Edits to a nanobody against bacterial single-stranded DNA-binding protein

The target is a bacterial single-stranded DNA-binding protein.

Target sequence: MNKVILMGHLGKEPDLKYTPDGKAIASFSLATTKKYKQESKTEWHNITAWEKLAEICSQYLKKGSKILCEGEINYQSWEKDGQKHYKTVITISNMEMLDKKEKDDSPF

Starting nanobody, numbered sequentially along the chain: QVQLVESGGGLVQAGDSLTLSCAASGRTDLIRKTGWFRQHPGKEREFVASIRWILNTTYYADSVKGRFTISRDDVKNMVYLQMNSLKPEDTAVYYCAAKAYDPRKKGGGYVVYWGQGTQVTVSS

The two are predicted to dock like this:
């Protein structure tokens, strides 16, 4: 099983692109904040969405949007100019926009 | 953009079970929550149960907890309400509702779609 669940805020609006075979792909960063005692720690996650979910993310999300999402973690690597590059990405399968005032357990 | 059609209502006796179905069509990819509401004669619609697409979280009104179960089938675009141990006070028109992204807006927002309703009558 590979499952990631994140709730947080977008750093900027999604970047929407299309693959050579015409599939939509959206990329954005998501900030999650955890408080422990008197400190807080913010983690930035690289989010990827595909096809219809990518178009939904691009259409509805903007800088500061609060979302709940679920997906799986993927580890990407590639070479360019003899140098290896790495990126950890969360590929989401579901996304829900949250109002800043709404609780995440609203019945409807 | 989203159409909802309820079925499975009818006349039953107290203690009986009944399953309601809600078929969704159109832009079902935009749906994030689906639920059931009911309307007693002369009263406003009241919440019965809902299911959230993300994490499959379910919610129930206190009056139906332990008797009703909401479920969904993604492949068929169906949402079900299993109603057990029915009581005369469950008599109402039952409506399927879906909360979905508004397809005509950029920058967010939800719209709620409603079905036409299906009558459930529970006799003593």
């Amino acid at each position: 099983m590979n499952k990631v669940i994140l709730m947080g805020h977008l750093g900027k609006e999604p970047d929407l692109k299309y693959t050579p075979d015409g599939k939509a792909i959206a990329s954005f960063s998501l900030a999650t904040t955890k408080k422990y005692k008197q400190e807080s720690k913010t983690e930035w996650h690289n989010i990827t969405a595909w096809e219809k979910l990518a178009e939904i993310c691009s259409q509805y999300l903007k800088k500061g949007s609060k979302i709940l999402c679920e997906g799986e973690i993927n580890y990407q690597s590639w070479e360019k100019d003899g140098q290896k590059h790495y990126k950890t990405v969360i590929t989401i399968s579901n996304m829900e926009m949250l109002d800043k005032k709404e609780k995440d357990d609203s019945p409807f | 953009q989203v159409q909802l059609v309820e079925s499975g209502g009818g006349l039953v006796q107290a203690g009986d079970s009944l399953t309601l179905s809600c078929a969704a069509s159109g832009r079902t990819d935009l749906i994030r929550k689906t639920g059931w509401f009911r309307q007693h004669p002369g009263k406003e619609r009241e919440f019965v149960a809902s299911i959230r697409w993300i994490l499959n979280t379910t919610y129930y009104a206190d009056s139906v907890k332990g008797r009703f179960t909401i479920s969904r089938d993604d492949v068929k675009n169906m949402v079900y309400l299993q109603m057990n141990s029915l009581k005369p006070e469950d008599t109402a028109v039952y409506y399927c509702a879906a909360k979905a992204y508004d397809p005509r807006k950029k920058g967010g927002g939800y719209v709620v779609y409603w079905g036409q309703g299906t009558q459930v009558t529970v006799s003593s």

All structures and binding effects here are computed, not measured.

The first variant, Y101A in CDR3, is computed to bind more weakly than the starting design, our initial template. Binder Tyr101 rests against target Ile56, Tyr60, Met95 and Met97 and hydrogen-bonds to both methionine backbones. Alanine reaches only Tyr60, probably leaving this hydrophobic patch underfilled.

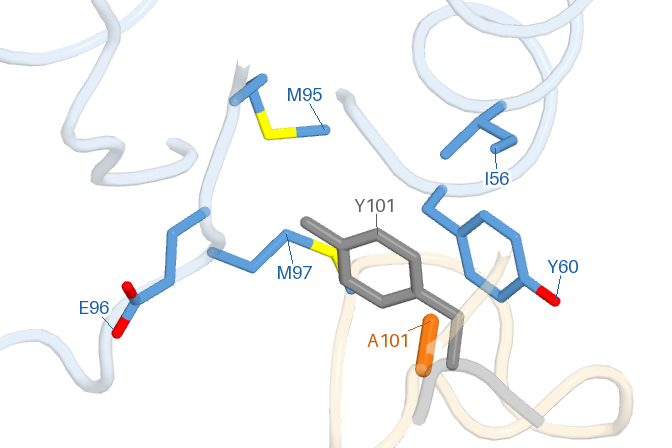
Y101A beside target Ile56, Tyr60, Met95 and Met97, with the old side chain gray, the new one orange and target residues blue. In every panel, a dashed line is a polar contact in that particular model; the description keeps to bonds found in a majority of the models.

Following G108E in CDR3, predicted binding is about the same, and the template stays. The glycine only grazes target Tyr60 and Met97, and the glutamate grazes Met97 and Lys100, apparently without forming a salt bridge.

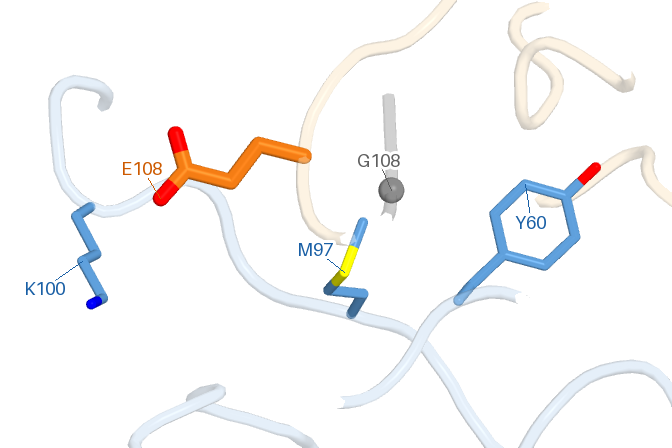
G108E near target Tyr60, Met97 and Lys100.

Carrying D29S in CDR1 and R52H in CDR2, the binder is predicted to fall far short of the template. It has no reliable pose. Binder Asp29 was marginal, while Arg52 formed a salt bridge with target Glu96 that a shorter, mostly neutral histidine is unlikely to keep. The two edits cannot be separated, though.

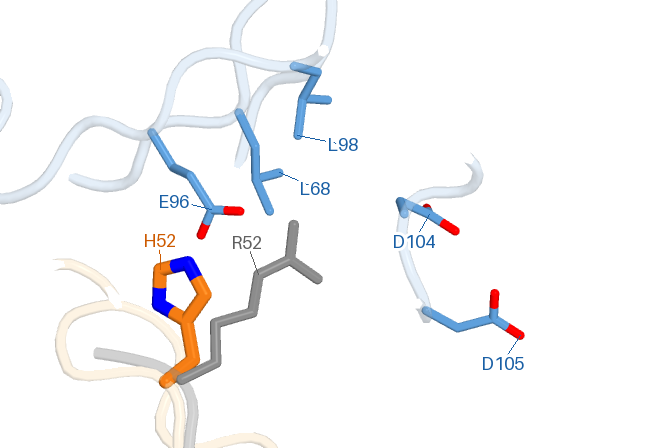
R52H near target Glu96 and Leu98, with the variant laid onto the earlier pose.

For Y101K, the prediction is much weaker binding. The model cannot place this variant with confidence. Lysine plausibly brings an unwelcome charge to the hydrophobic patch that the binder's tyrosine covered.

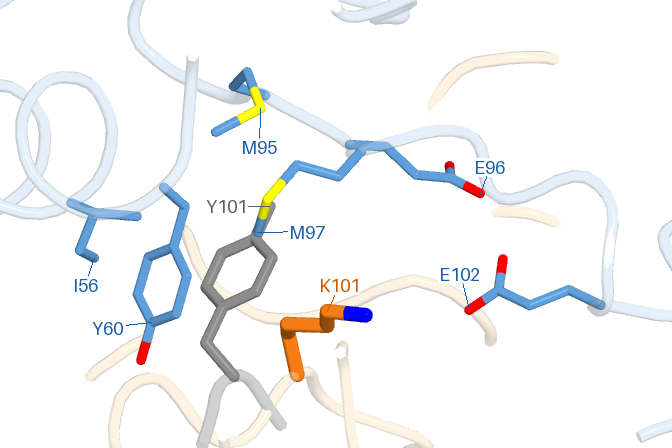
Y101K by target Ile56, Tyr60, Met95 and Met97.

After K99L in CDR3, the modelled complex shows improved binding, and this becomes the template. Leucine gives up the lysine's hydrogen bond to the backbone of target Phe108 but still lies against that residue, and a nonpolar side chain probably suits the ring better. Nearby contacts reshuffle: binder Phe37 replaces Phe47 against target Pro107, and binder Ser50 trades its Pro107 hydrogen bond for contact with Phe108.

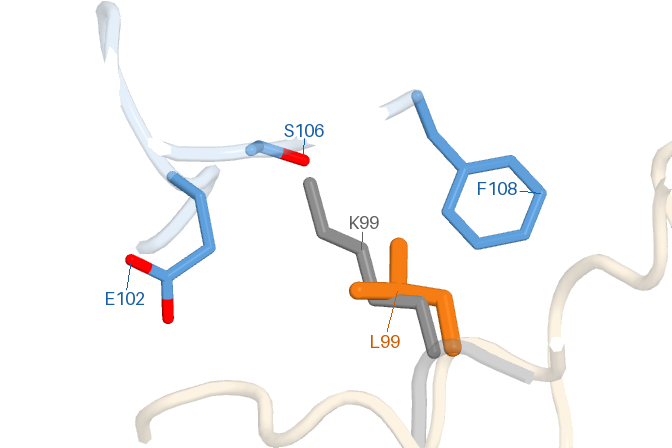
K99L beside target Glu102, Ser106 and Phe108.

With Y110F in CDR3, the binder is expected to do far worse than the template. Removing the hydroxyl costs the hydrogen bond to the backbone of target Met97, and the ring now sits against Lys100 and Glu102. Binder Tyr101 also loses its hold on target Met95, which suggests that the hydroxyl helps position the whole loop.

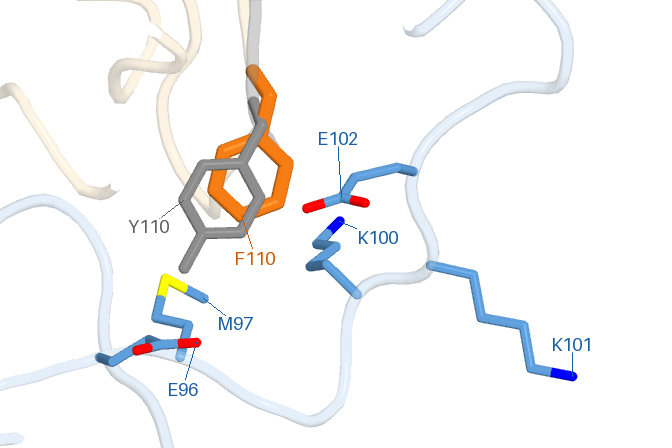
Y110F near target Met97, Lys100 and Glu102.

Pairing I54R in CDR2 with Y101V gives much weaker computed binding. No dependable pose emerges. Binder Ile54 nestled against target strand residues Leu68, Cys69, Glu70, Asn94 and Glu96, where arginine may be too long, and valine has far less reach than the binder's Tyr101. Either edit could be responsible.

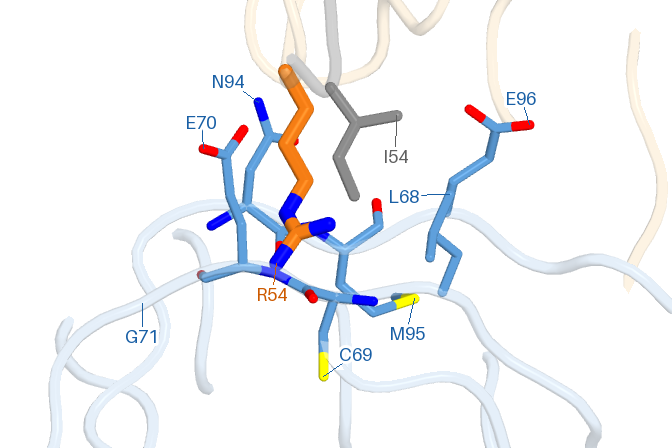
I54R against target Leu68, Cys69, Glu70 and Asn94, with the variant laid onto the earlier pose.

Following L30D in CDR1 and G107K in CDR3, predicted binding is severely impaired. Aspartate hardly reaches target Ile56, which the leucine packed against, and the new lysine lacks the glycine's backbone hydrogen bonds to target Gln59 and Lys100. Lost hydrophobic contact and a changed loop shape may both contribute.

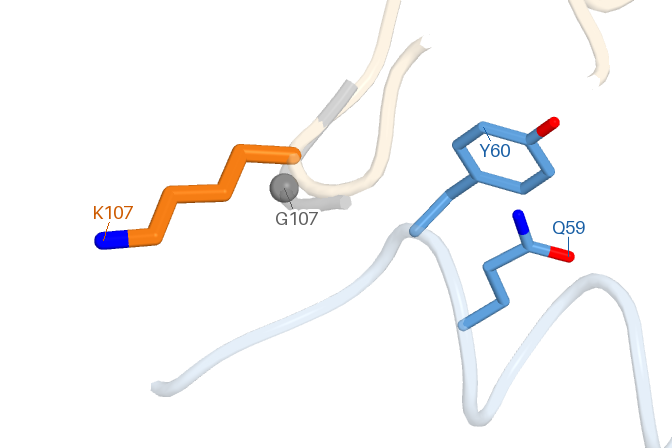
G107K near target Gln59 and Tyr60.

The D29N variant trails the template by a wide margin in the model. Aspartate and asparagine both lie against target Lys52. Some charge attraction may be lost, but the contacts do not explain so large a drop.

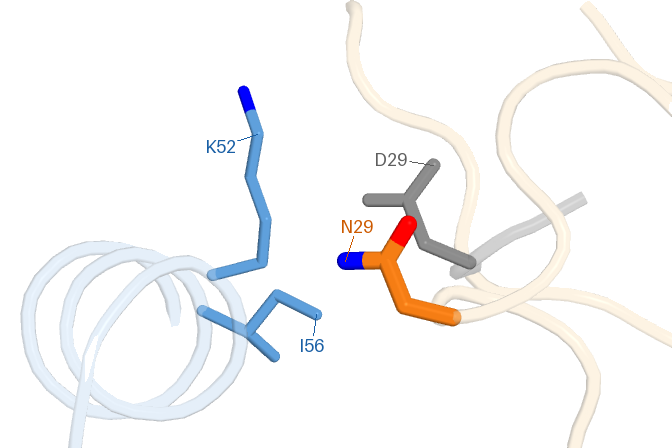
D29N beside target Lys52 and Ile56.

Weaker binding is computed for K106Y in CDR3. The lysine only brushed target Gln59, and tyrosine finds no lasting partner. Neighbouring binder Gly107 loses its backbone hydrogen bond to Gln59, so the cost may be indirect.

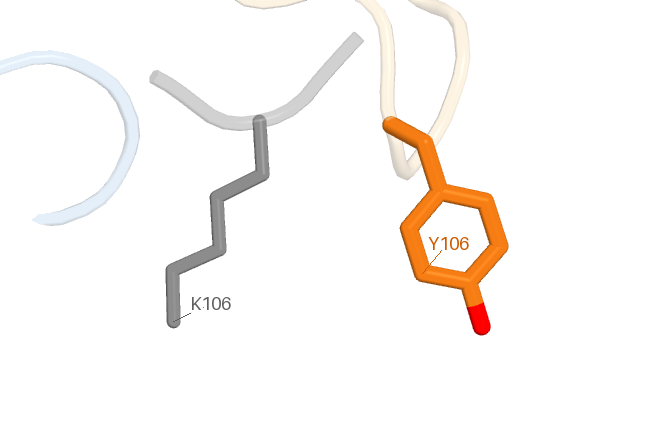
K106Y, with the old binder laid onto the new pose and no target residue close enough to draw.

With D29F and Y101P together, predicted binding improves greatly, and both edits enter the template. Binder Phe29 keeps the contact with target Lys52, adds Leu53 and makes a backbone hydrogen bond to Met95. Binder Pro101 retains only target Met97 from the tyrosine's patch. Meanwhile, binder Arg32 moves its hydrogen bond from the target's Met95 backbone to Met97 and gains a salt bridge with Glu96. New hydrophobic contact and a resettled CDR1 are a plausible explanation, but neither edit is tested alone.

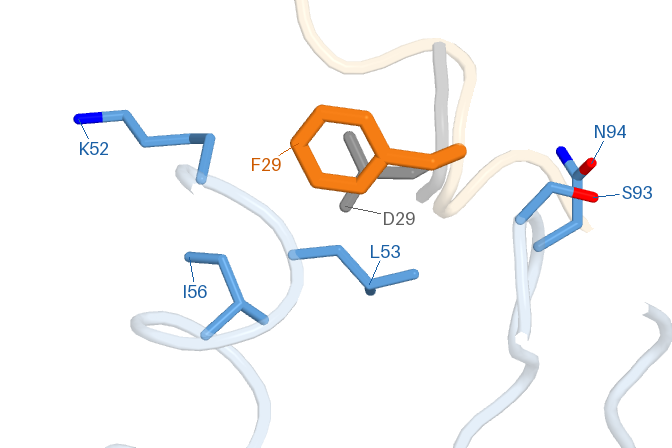
D29F near target Lys52, Leu53 and Ile56, with the old binder laid onto the new pose.

Carrying Y110M, the binder underperforms this template in predicted binding. Binder Tyr110 was hydrogen-bonded to the backbones of target Met97, Lys101 and Lys103 and lay against Lys100 and Glu102. Methionine holds no stable contact, suggesting that a flexible hydrophobic chain cannot stand in for the ring and its hydroxyl.

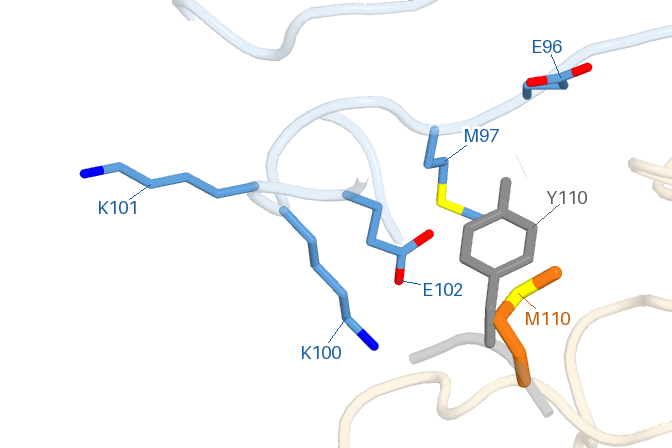
Y110M near target Met97, Lys100, Lys101 and Glu102.

For L30S with G108P, the computed result is much weaker binding. Serine still touches target Ile56, though with less nonpolar surface than leucine, and proline stays as peripheral as the glycine was. Binder Gly107 loses its hydrogen bond to target Lys100, so proline may strain CDR3, but the effects are confounded.

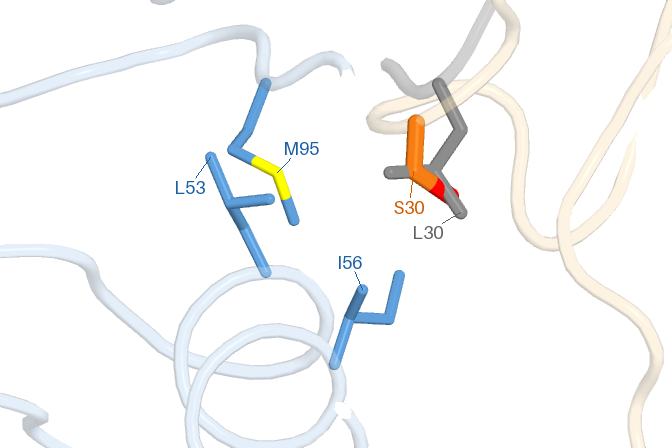
L30S near target Leu53, Ile56 and Met95.

Following T28I in CDR1 and L55V in CDR2, modelled binding drops sharply. Binder position 28 only skims target Asn94 either way, while the shorter valine nearly loses the leucine's contact with target Leu68. Binder Val112 and Trp114 also let go of target Pro107. Reach at position 55 may matter, although this pair cannot establish it.

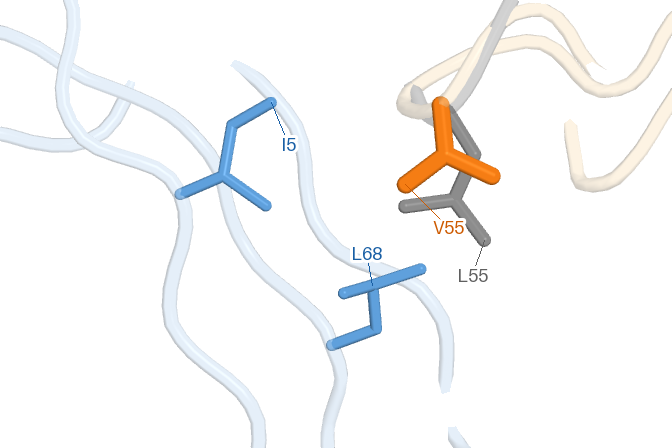
L55V near target Ile5 and Leu68.

With A98Y at the base of CDR3, the binder is predicted to be far behind the template. Neither side chain does more than graze target Phe108. Binder Leu99 loses target Glu102 and binder Gly107 loses target Lys100, so the added bulk probably disturbs the loop.

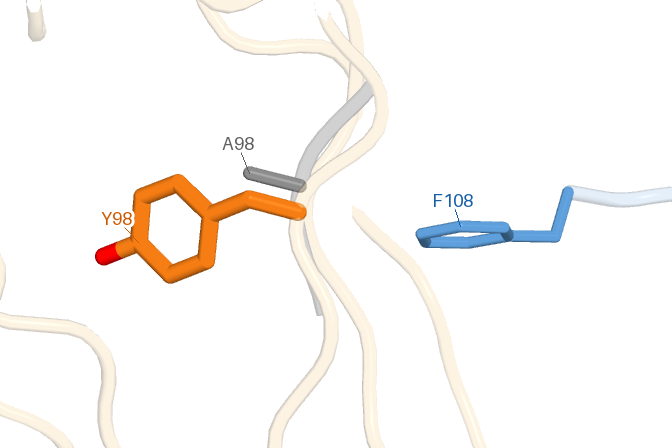
A98Y near target Phe108.

Combining A97Y and G107P in CDR3 gives weaker computed binding. The tyrosine keeps the alanine's contact with target Phe108 and adds packing and a hydrogen bond at Pro107. The proline meets target Tyr60 but drops the glycine's hydrogen bond to Lys100. Binder Lys33, Leu99 and Tyr110 each lose a contact too, so rearrangement seems to outweigh the local gains.

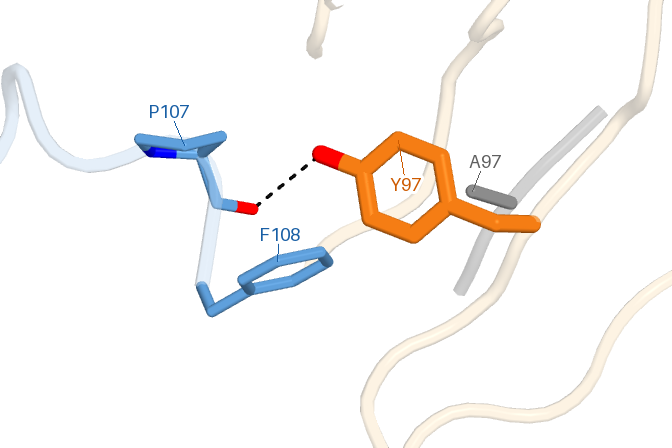
A97Y beside target Pro107 and Phe108.

After R32D in CDR1 together with P101F, predicted binding is greatly impaired. The pose becomes uncertain. Binder Arg32 had salt bridges to target Glu96 and Glu102 and a hydrogen bond to the Met97 backbone, and aspartate would likely repel those glutamates. Where the phenylalanine would sit is unclear.

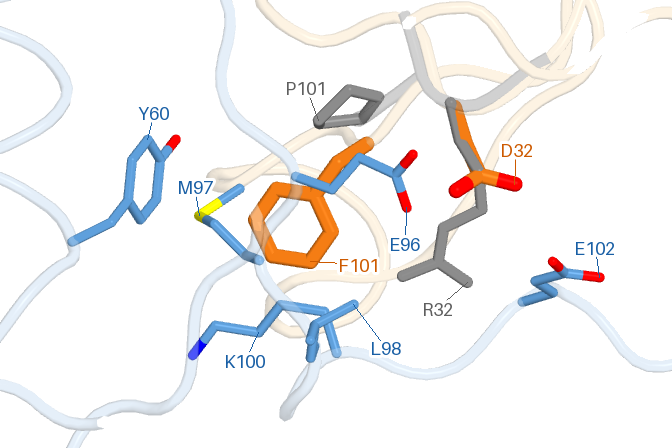
R32D and P101F near target Tyr60, Glu96, Met97 and Glu102, with the variant laid onto the earlier pose.

With P101F alone, the binder outperforms the template in the model and replaces it. Proline touched only target Met97, whereas phenylalanine spans Tyr60, Met97 and Lys100, and binder Pro103 gains contacts with target Ile56 and Tyr60. An aromatic ring appears to fill this patch well. The comparison also points to R32D as the cause of the previous variant's drop.

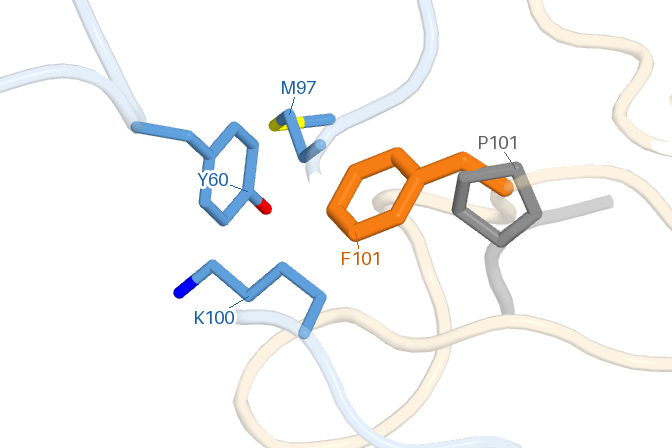
P101F against target Tyr60, Met97 and Lys100.

Computed binding is essentially unaltered for A97P, so it is not carried forward. Alanine and proline both touch target Phe108, and either small nonpolar residue seems to fit.

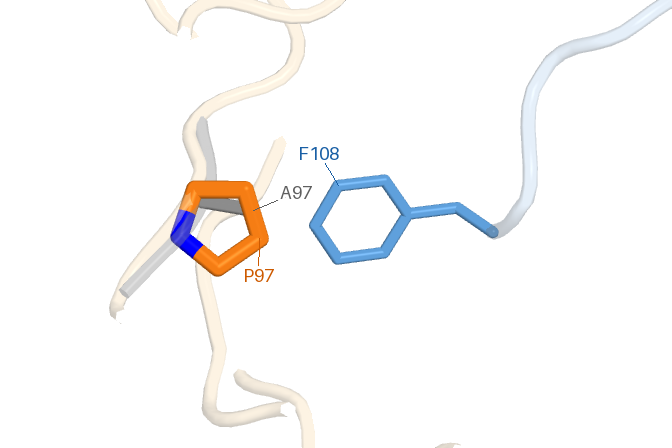
A97P beside target Phe108.

The best design overall carries D29F, K99L and Y101F relative to the start. It is predicted to bind far better, with a confidently modelled interface.

Final sequence: QVQLVESGGGLVQAGDSLTLSCAASGRTFLIRKTGWFRQHPGKEREFVASIRWILNTTYYADSVKGRFTISRDDVKNMVYLQMNSLKPEDTAVYYCAALAFDPRKKGGGYVVYWGQGTQVTVSS

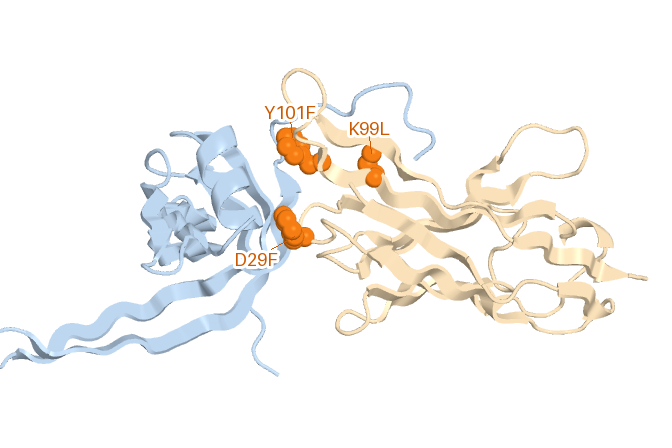
The final complex, with the target pale blue, the binder pale orange and side chains that differ from the start as orange spheres.

The predictions favor hydrophobic cover for this target's helix and the methionines beside it. That means an aromatic ring at binder position 101 against target Tyr60 and Met97, and probably phenylalanine at 29 and leucine at 30 against target Leu53 and Ile56. For the target's terminal Phe108, they prefer leucine to lysine at binder position 99, with small residues at 97 and 98.

The favored polar anchors are binder Arg32, facing target Glu96 and Glu102, and binder Tyr110, whose hydroxyl reaches the target's Met97 backbone. Binder Arg52, Ile54, Leu55 and Gly107 also look worth keeping, though they were only changed in pairs. The predictions argue against a negative charge at binder position 32, alanine or lysine at 101, loss of the hydroxyl at 110, and tyrosine at 98 or 106, where it gains no real contact.